The target is a ketopantoate reductase C-terminal domain-containing protein from Pseudomonas.

Target sequence: MTQDIAGSQRHPPSNFAKTPIDEMGLPPHLLNELQVQLDKIHTDATHEMLVHDLIYAKGLLRGLEVGKVLPTSQCLNLLELIENAYVNRDAQLRHGTV

Starting binder sequence: SFEEFLKKLKKEMKKQSKKILKSGKASKETRKIVLRYKKEAKDENNPKKALKIIVFFFYFIDEIEKNN

Folding the sequences together gives this model.
Amino acid sequence: MTQDIAGSQRHPPSNFAKTPIDEMGLPPHLLNELQVQLDKIHTDATHEMLVHDLIYAKGLLRGLEVGKVLPTSQCLNLLELIENAYVNRDAQLRHGTV
Amino acid sequence: SFEEFLKKLKKEMKKQSKKILKSGKASKETRKIVLRYKKEAKDENNPKKALKIIVFFFYFIDEIEKNN
């Protein structure tokens, strides 16, 4: 039951995965929420789900920036991680699941 | 903590809503959508669902700023 998405590796690292999200010094509840969003994007089964999850993640980062919970530079780094995950998953959905 | 995070975002949502509603530049449709988000977030008792509403609000205002 716990093995459906137990690929032994994340999507191959690209030039986008230079700073692991758990090394960015995020408060634990934010780290957890952002990790959940990244995991959703990596595993979304349809483009509709993927777009929805991208929109949610962008809104969260905007709220964190406007609320001054995170500095703008960190929000931009997180946005890059999110958009890269989106691009990679979108390609997988068009060409087959990895 | 999550509760402090949610409280801060709710406060910021109220600020941004007031700014949009008083600007005079928001369309009638935009004002309706902002008021809907504000009401839904206020009425939602589940903290995780309330966060989702607030998050979509921030996405929405970011998008209207880009399109203007």

Every structure and every verdict on binding here comes from computation rather than from experiment.

By your best estimate, does changing the binder's Ala41 to Leu strengthen, weaken or preserve binding?

Result: It preserves predicted binding. Position 41, in the second helix, makes no lasting contact with the target as either residue, so the larger side chain probably has nothing to grip. The binder's Phe5 loses contact with target Leu60 at no apparent cost. The starting sequence remains the working design.

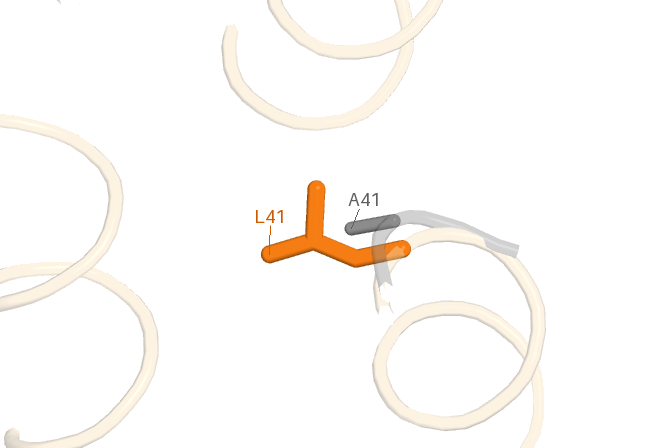
Ala41 to Leu, with no target residue near enough to draw; close-ups show the old side chain in gray, the new in orange and target residues in blue. Here and below, any dashes link polar atoms that lie close in one sampled model; the text follows the consensus of the predictions, so the two can differ.

Does the mutant with Glu12 to Ala and Asp43 to Ala gain or lose affinity?

Result: It gains a great deal of predicted affinity. In the first helix, Glu12 lies against target Val66 and Gly67, while alanine touches only Val66. Position 43, in the second helix, stays off the interface. A small, uncharged side chain may suit this nonpolar patch better than a carboxylate, though neither replacement is tested alone. Both enter the working design.

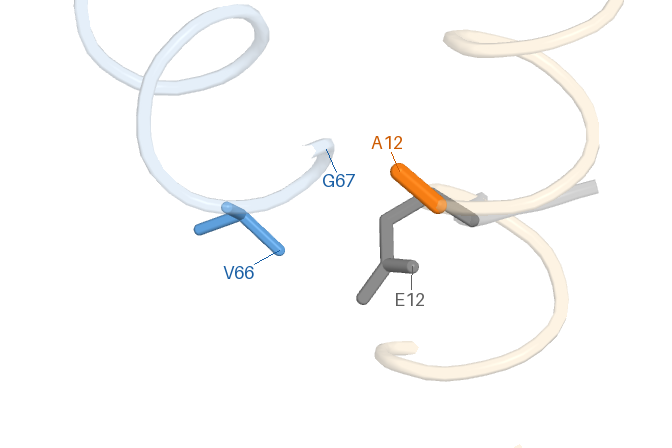
Glu12 to Ala, beside target Val66 and Gly67.

What happens to binding with Phe56 to Thr and Tyr59 to Phe?

Result: Predicted binding decreases. In the third helix, Phe56 rests on target His52, Ile55 and Tyr56, and the shorter threonine lets go of them. Phe59 keeps the tyrosine's contacts with target Ile55 and Lys58. Losing the ring at 56 is the likelier cause, but the pair leaves that unproven. Neither is kept.

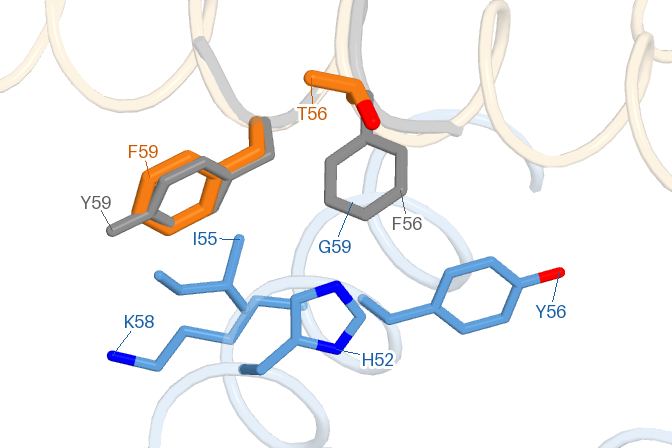
Tyr59 to Phe and Phe56 to Thr, with target His52, Ile55, Tyr56 and Lys58.

Would you expect Lys48 to Arg to strengthen, weaken or preserve binding?

Result: It strengthens binding, by this estimate. Lys48, in the third helix, has no stable partner on the target, whereas arginine forms a salt bridge with target Glu33. Both are positive, so the gain plausibly comes from arginine's longer reach and broad guanidinium group. Arg48 joins the working design.

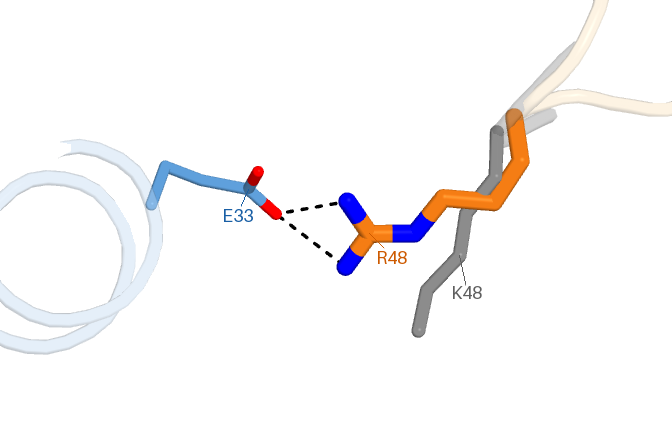
Lys48 to Arg, with target Glu33.

Is affinity gained or lost with Phe2 to His and Gln16 to Arg?

Result: The mutant loses predicted affinity. Both positions are in the first helix. Phe2 grazes target His29 and Glu33, and histidine gives up that touch; residue 16 only brushes target Val66 before and after. Farther away, the binder's Phe56 parts from target Tyr56, and its Glu65 loses a salt bridge to target Arg62. These shifts do not reveal which replacement is responsible, and both are dropped.

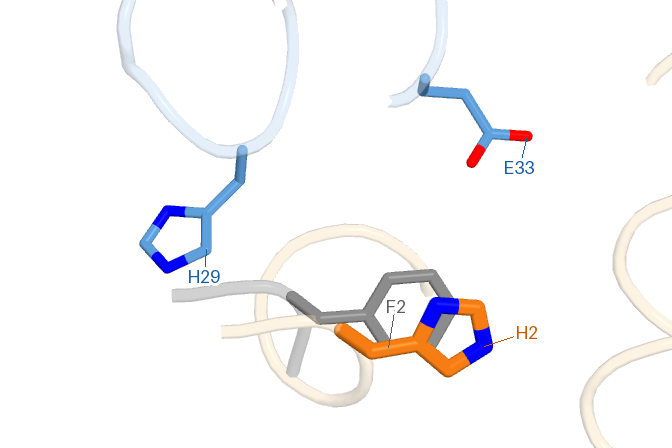
Phe2 to His, near target His29 and Glu33.

Suppose we change Lys52 to Glu. What happens to binding?

Result: Predicted binding stays about the same. Either side chain, projecting from the third helix, lies against target Tyr56. Since reversing the charge matters so little, the contact probably relies on the nonpolar stem that both share. The working design keeps lysine.

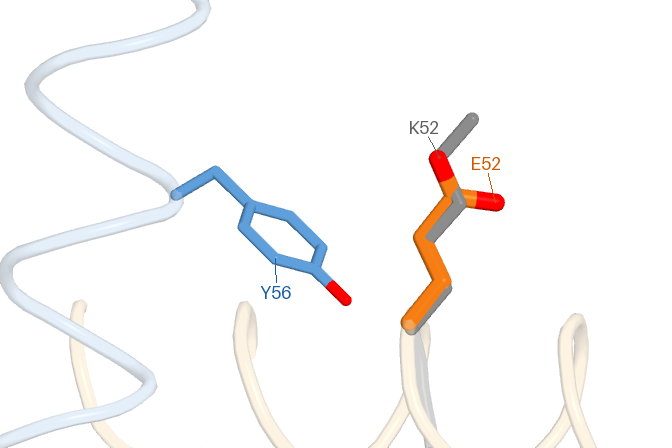
Lys52 to Glu, against target Tyr56.

Do Phe58 to Met and Glu65 to Trp together strengthen, weaken or preserve binding?

Result: They weaken it, by this estimate. Phe58, in the third helix, covers target Gly59, Arg62, Gly63 and Val66; methionine no longer reaches Val66. Later in that helix, tryptophan forfeits Glu65's salt bridge to target Arg62 and finds no substitute. Glycines leave an exposed stretch of helix that a flat ring may cover better than a flexible chain, although either replacement could contribute. Both are set aside.

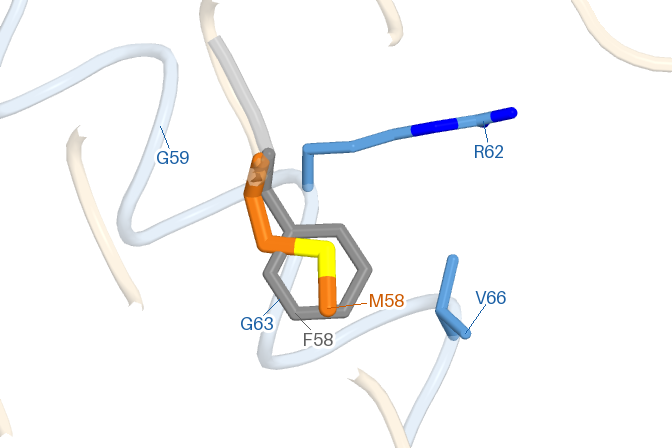
Phe58 to Met, with target Gly59, Arg62, Gly63 and Val66.

Does the Leu51 to Phe mutant gain or lose affinity?

Result: It loses affinity in the model. Leu51, in the third helix, only skims target Tyr56, while phenylalanine settles against target Leu60. An added hydrophobic contact would ordinarily help, so the contacts do not explain the loss. Leucine stays.

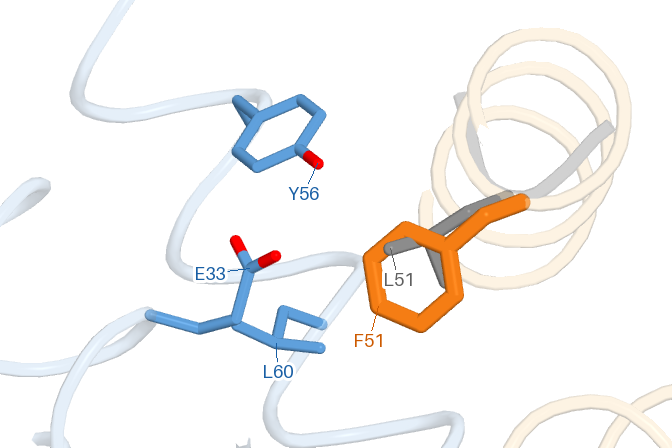
Leu51 to Phe, with target Glu33, Tyr56 and Leu60.

What happens to binding if we change Ala12 to His?

Result: Predicted binding decreases sharply. Histidine keeps alanine's contact with target Val66, adds Gly67 and forms a hydrogen bond to that glycine's backbone. Meanwhile, the binder's Phe58 loses touch with target Gly59. A bulky residue here may prop the helices apart, which would also fit the earlier gain when Glu12 was replaced. The working design retains alanine.

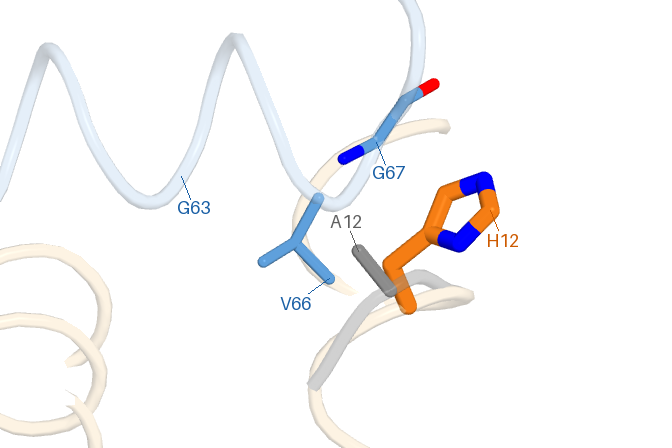
Ala12 to His, with target Gly63, Val66 and Gly67.

What is your estimate for Arg48 to Asn with Tyr59 to Leu: stronger, weaker or preserved binding?

Result: Much weaker, by this estimate. The model cannot place the binder reliably, so new contacts cannot be read. Asparagine lacks the charge that pairs Arg48 with target Glu33, and leucine lacks the ring that Tyr59 lays on target Ile55 and Lys58. Either loss could matter, and neither replacement is kept.

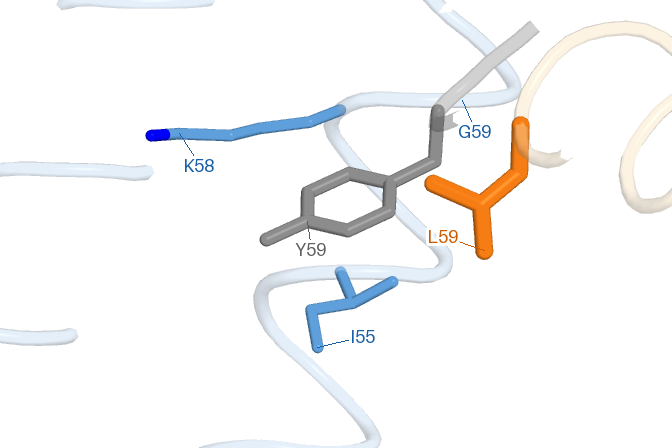
Tyr59 to Leu, with target Ile55, Lys58 and Gly59.

Does Glu65 to Gln bring a gain or a loss of affinity?

Result: Neither; predicted affinity is essentially unchanged. The salt bridge to target Arg62 fades to a light touch, and the binder's Phe56 slips off target Tyr56. This bridge appears dispensable, which points tentatively to Met58 or the bulk of Trp65 in their earlier joint loss. Glu65 stays.

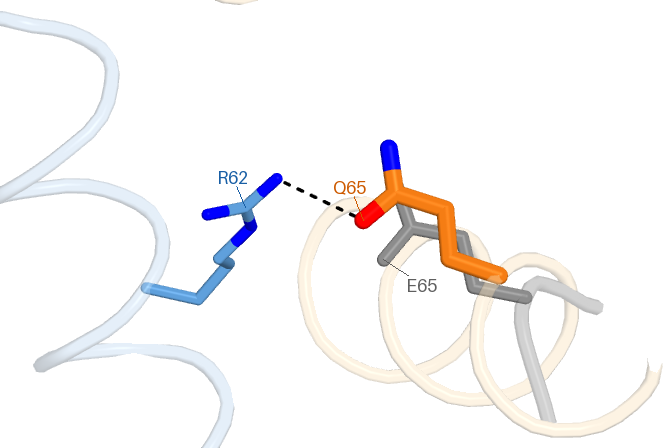
Glu65 to Gln, beside target Arg62.

Now take Phe58 to Pro and Tyr59 to Val. What happens to binding?

Result: Predicted binding falls steeply, and no dependable bound arrangement emerges. The mutant removes neighboring rings that together span the target helix from Ile55 to Val66. Proline also disrupts helices and valine favors them poorly, so the binder's own shape may suffer. Both are discarded.

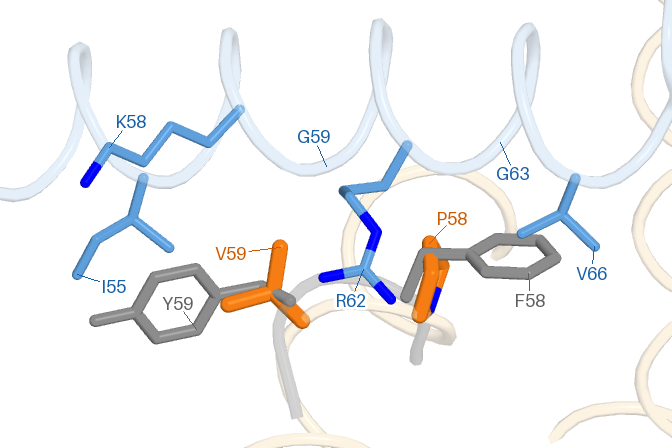
Phe58 to Pro and Tyr59 to Val, with target Ile55, Lys58, Gly59, Arg62, Gly63 and Val66.

Will Phe2 to Tyr and Phe58 to Trp strengthen, weaken or preserve binding?

Result: They weaken it greatly, by this estimate. Tyr2 sits more firmly on target His29 than phenylalanine does, and Trp58 retains the contacts with target Gly59, Arg62, Gly63 and Val66. Nothing in those contacts accounts for the drop. Tryptophan may be too large for a close fit, but Tyr2 cannot be ruled out. Both phenylalanines remain.

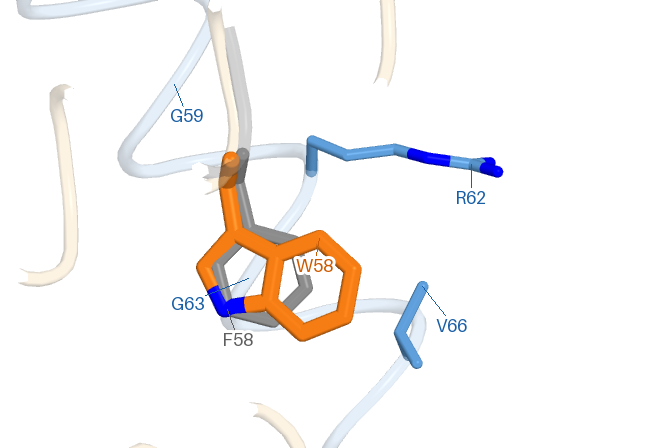
Phe58 to Trp, with target Gly59, Arg62, Gly63 and Val66.

Does the Arg48 to Leu mutant gain or lose affinity?

Result: It loses predicted affinity. Leucine cannot form the salt bridge with target Glu33 and makes no other lasting contact. Together with the lysine comparison, this suggests that position 48 benefits from both charge and reach. The working design keeps arginine.

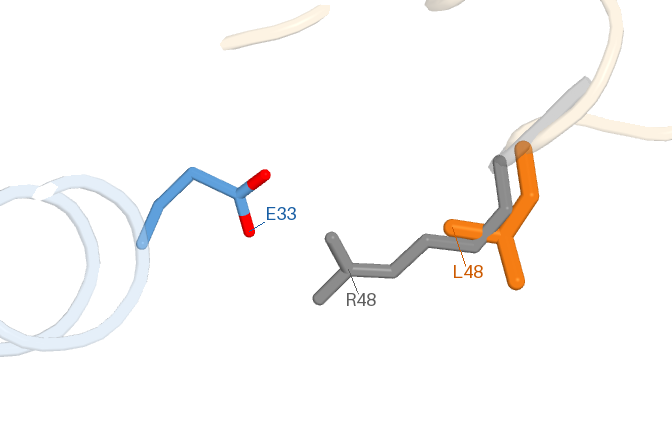
Arg48 to Leu, with target Glu33.

How does binding respond to Phe2 to His combined with Asp62 to Gly?

Result: Predicted binding stays roughly put. His2 again loses the faint contact with target His29 and Glu33. In the third helix, Asp62 lies against target Arg62 and forms a salt bridge, whereas glycine hardly touches it. The binder's Arg48 also loses its bridge, and its Phe56 leaves target Tyr56. The contacts do not explain this tolerance, a caution against treating any one bridge as essential. Neither replacement is adopted.

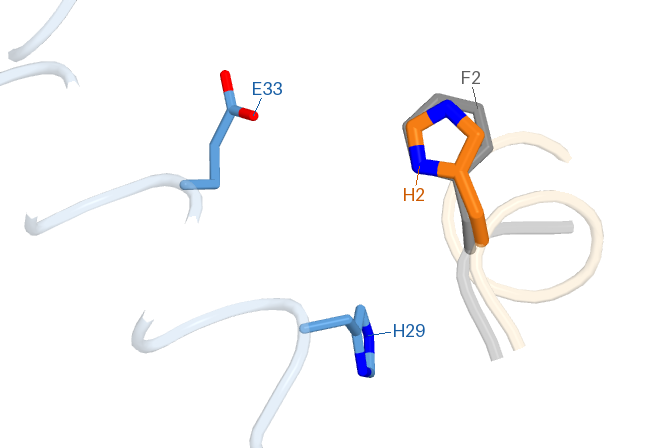
Phe2 to His, shown with target His29 and Glu33.

Do you expect Arg48 to Gly and Phe58 to Ala to strengthen, weaken or preserve binding?

Result: They weaken it severely, by this estimate, leaving the binder's placement uncertain. Glycine offers no charge to target Glu33, and alanine is probably too small to cover the patch from target Gly59 to Val66. Their separate shares of the loss are unknown. The working design is unchanged.

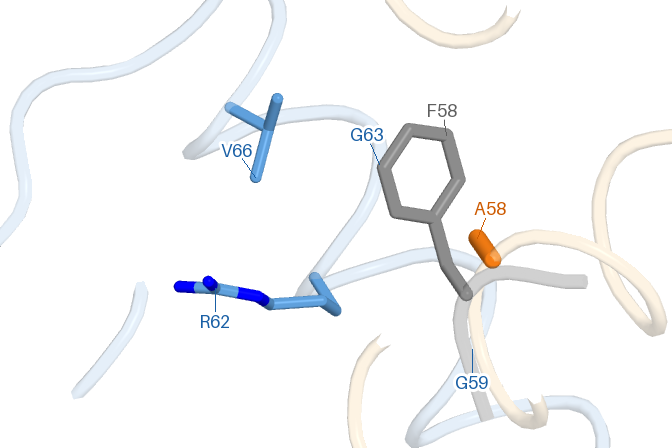
Phe58 to Ala, with target Gly59, Arg62, Gly63 and Val66.

Does affinity rise or fall with Phe5 to Met?

Result: It rises, according to the model. Phe5, in the first helix, contacts target His29, Leu30, Leu60 and Leu64. Methionine holds only Leu30 and Leu64, while the backbone of the binder's Ser1 gains a hydrogen bond to target His29. The flexible chain may fit these leucines more comfortably and let the binder's tip draw closer. Met5 enters the working design.

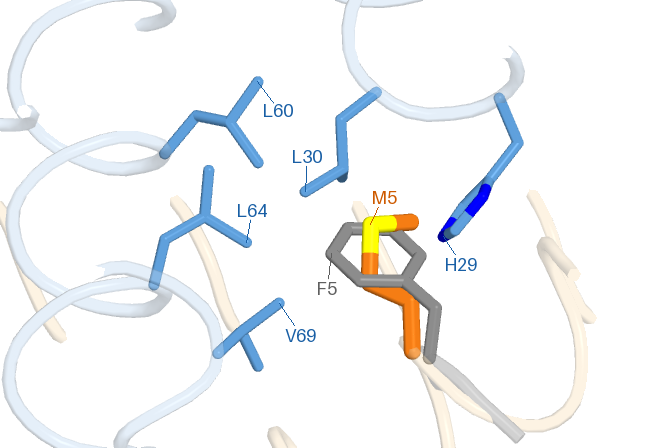
Phe5 to Met, with target His29, Leu30, Leu60, Leu64 and Val69.

What happens to binding with Leu9 to Trp and Phe56 to Thr?

Result: Predicted binding decreases drastically, with no trustworthy placement of the binder. Leu9, in the first helix, nestles against target Gly63 and Leu64, where tryptophan may not fit. Threonine again removes the ring that meets target His52, Ile55 and Tyr56. It appears in an earlier weakened mutant too, so Trp9 cannot take all the blame. Neither is kept.

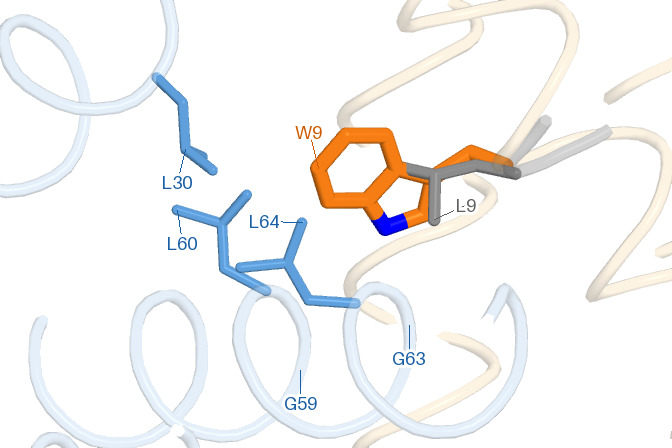
Leu9 to Trp, with target Leu30, Gly59, Leu60, Gly63 and Leu64.

The best design overall carries Phe5 to Met, Glu12 to Ala, Asp43 to Ala and Lys48 to Arg, and is predicted to bind far better than the start.

Final binder sequence: SFEEMLKKLKKAMKKQSKKILKSGKASKETRKIVLRYKKEAKAENNPRKALKIIVFFFYFIDEIEKNN

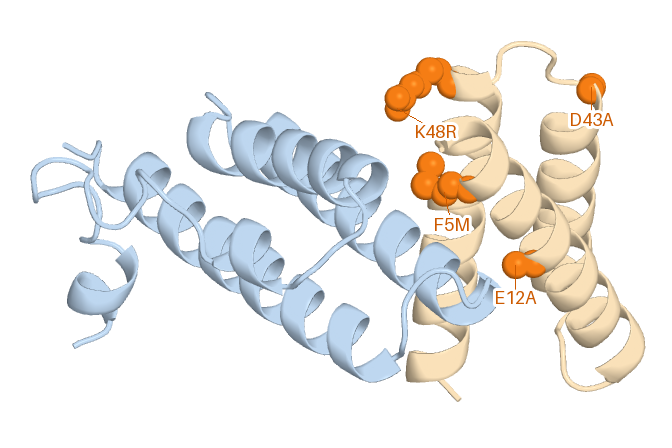
The final complex, with the target in pale blue, the binder in pale orange and side chains that differ from the start as orange spheres.

The predictions favor a binder whose first and third helices fit closely against the target helix running from His52 to Gly67. On the binder's first helix, they favor flexible, hydrophobic Met5 against target Leu30 and Leu64, Leu9 against Gly63 and Leu64, and small Ala12 against Val66. On the third, Val55 lies on target Tyr56, Gly59 and Leu60, flanked by aromatic residues: Phe56 against target His52, Ile55 and Tyr56, Phe58 over the glycine-rich patch, and Tyr59 against Ile55 and Lys58. Support for those rings, and for Leu9, comes from paired replacements only.

Among charged residues, the predictions favor arginine at binder position 48, facing target Glu33, while the charges at binder positions 52, 62 and 65 seem to matter little. They argue against histidine at 12, phenylalanine at 51 and, less certainly, tryptophan at 9 or 58 and shrinking the third helix's aromatic residues. On this target, a close fit appears to count for more than additional contacts.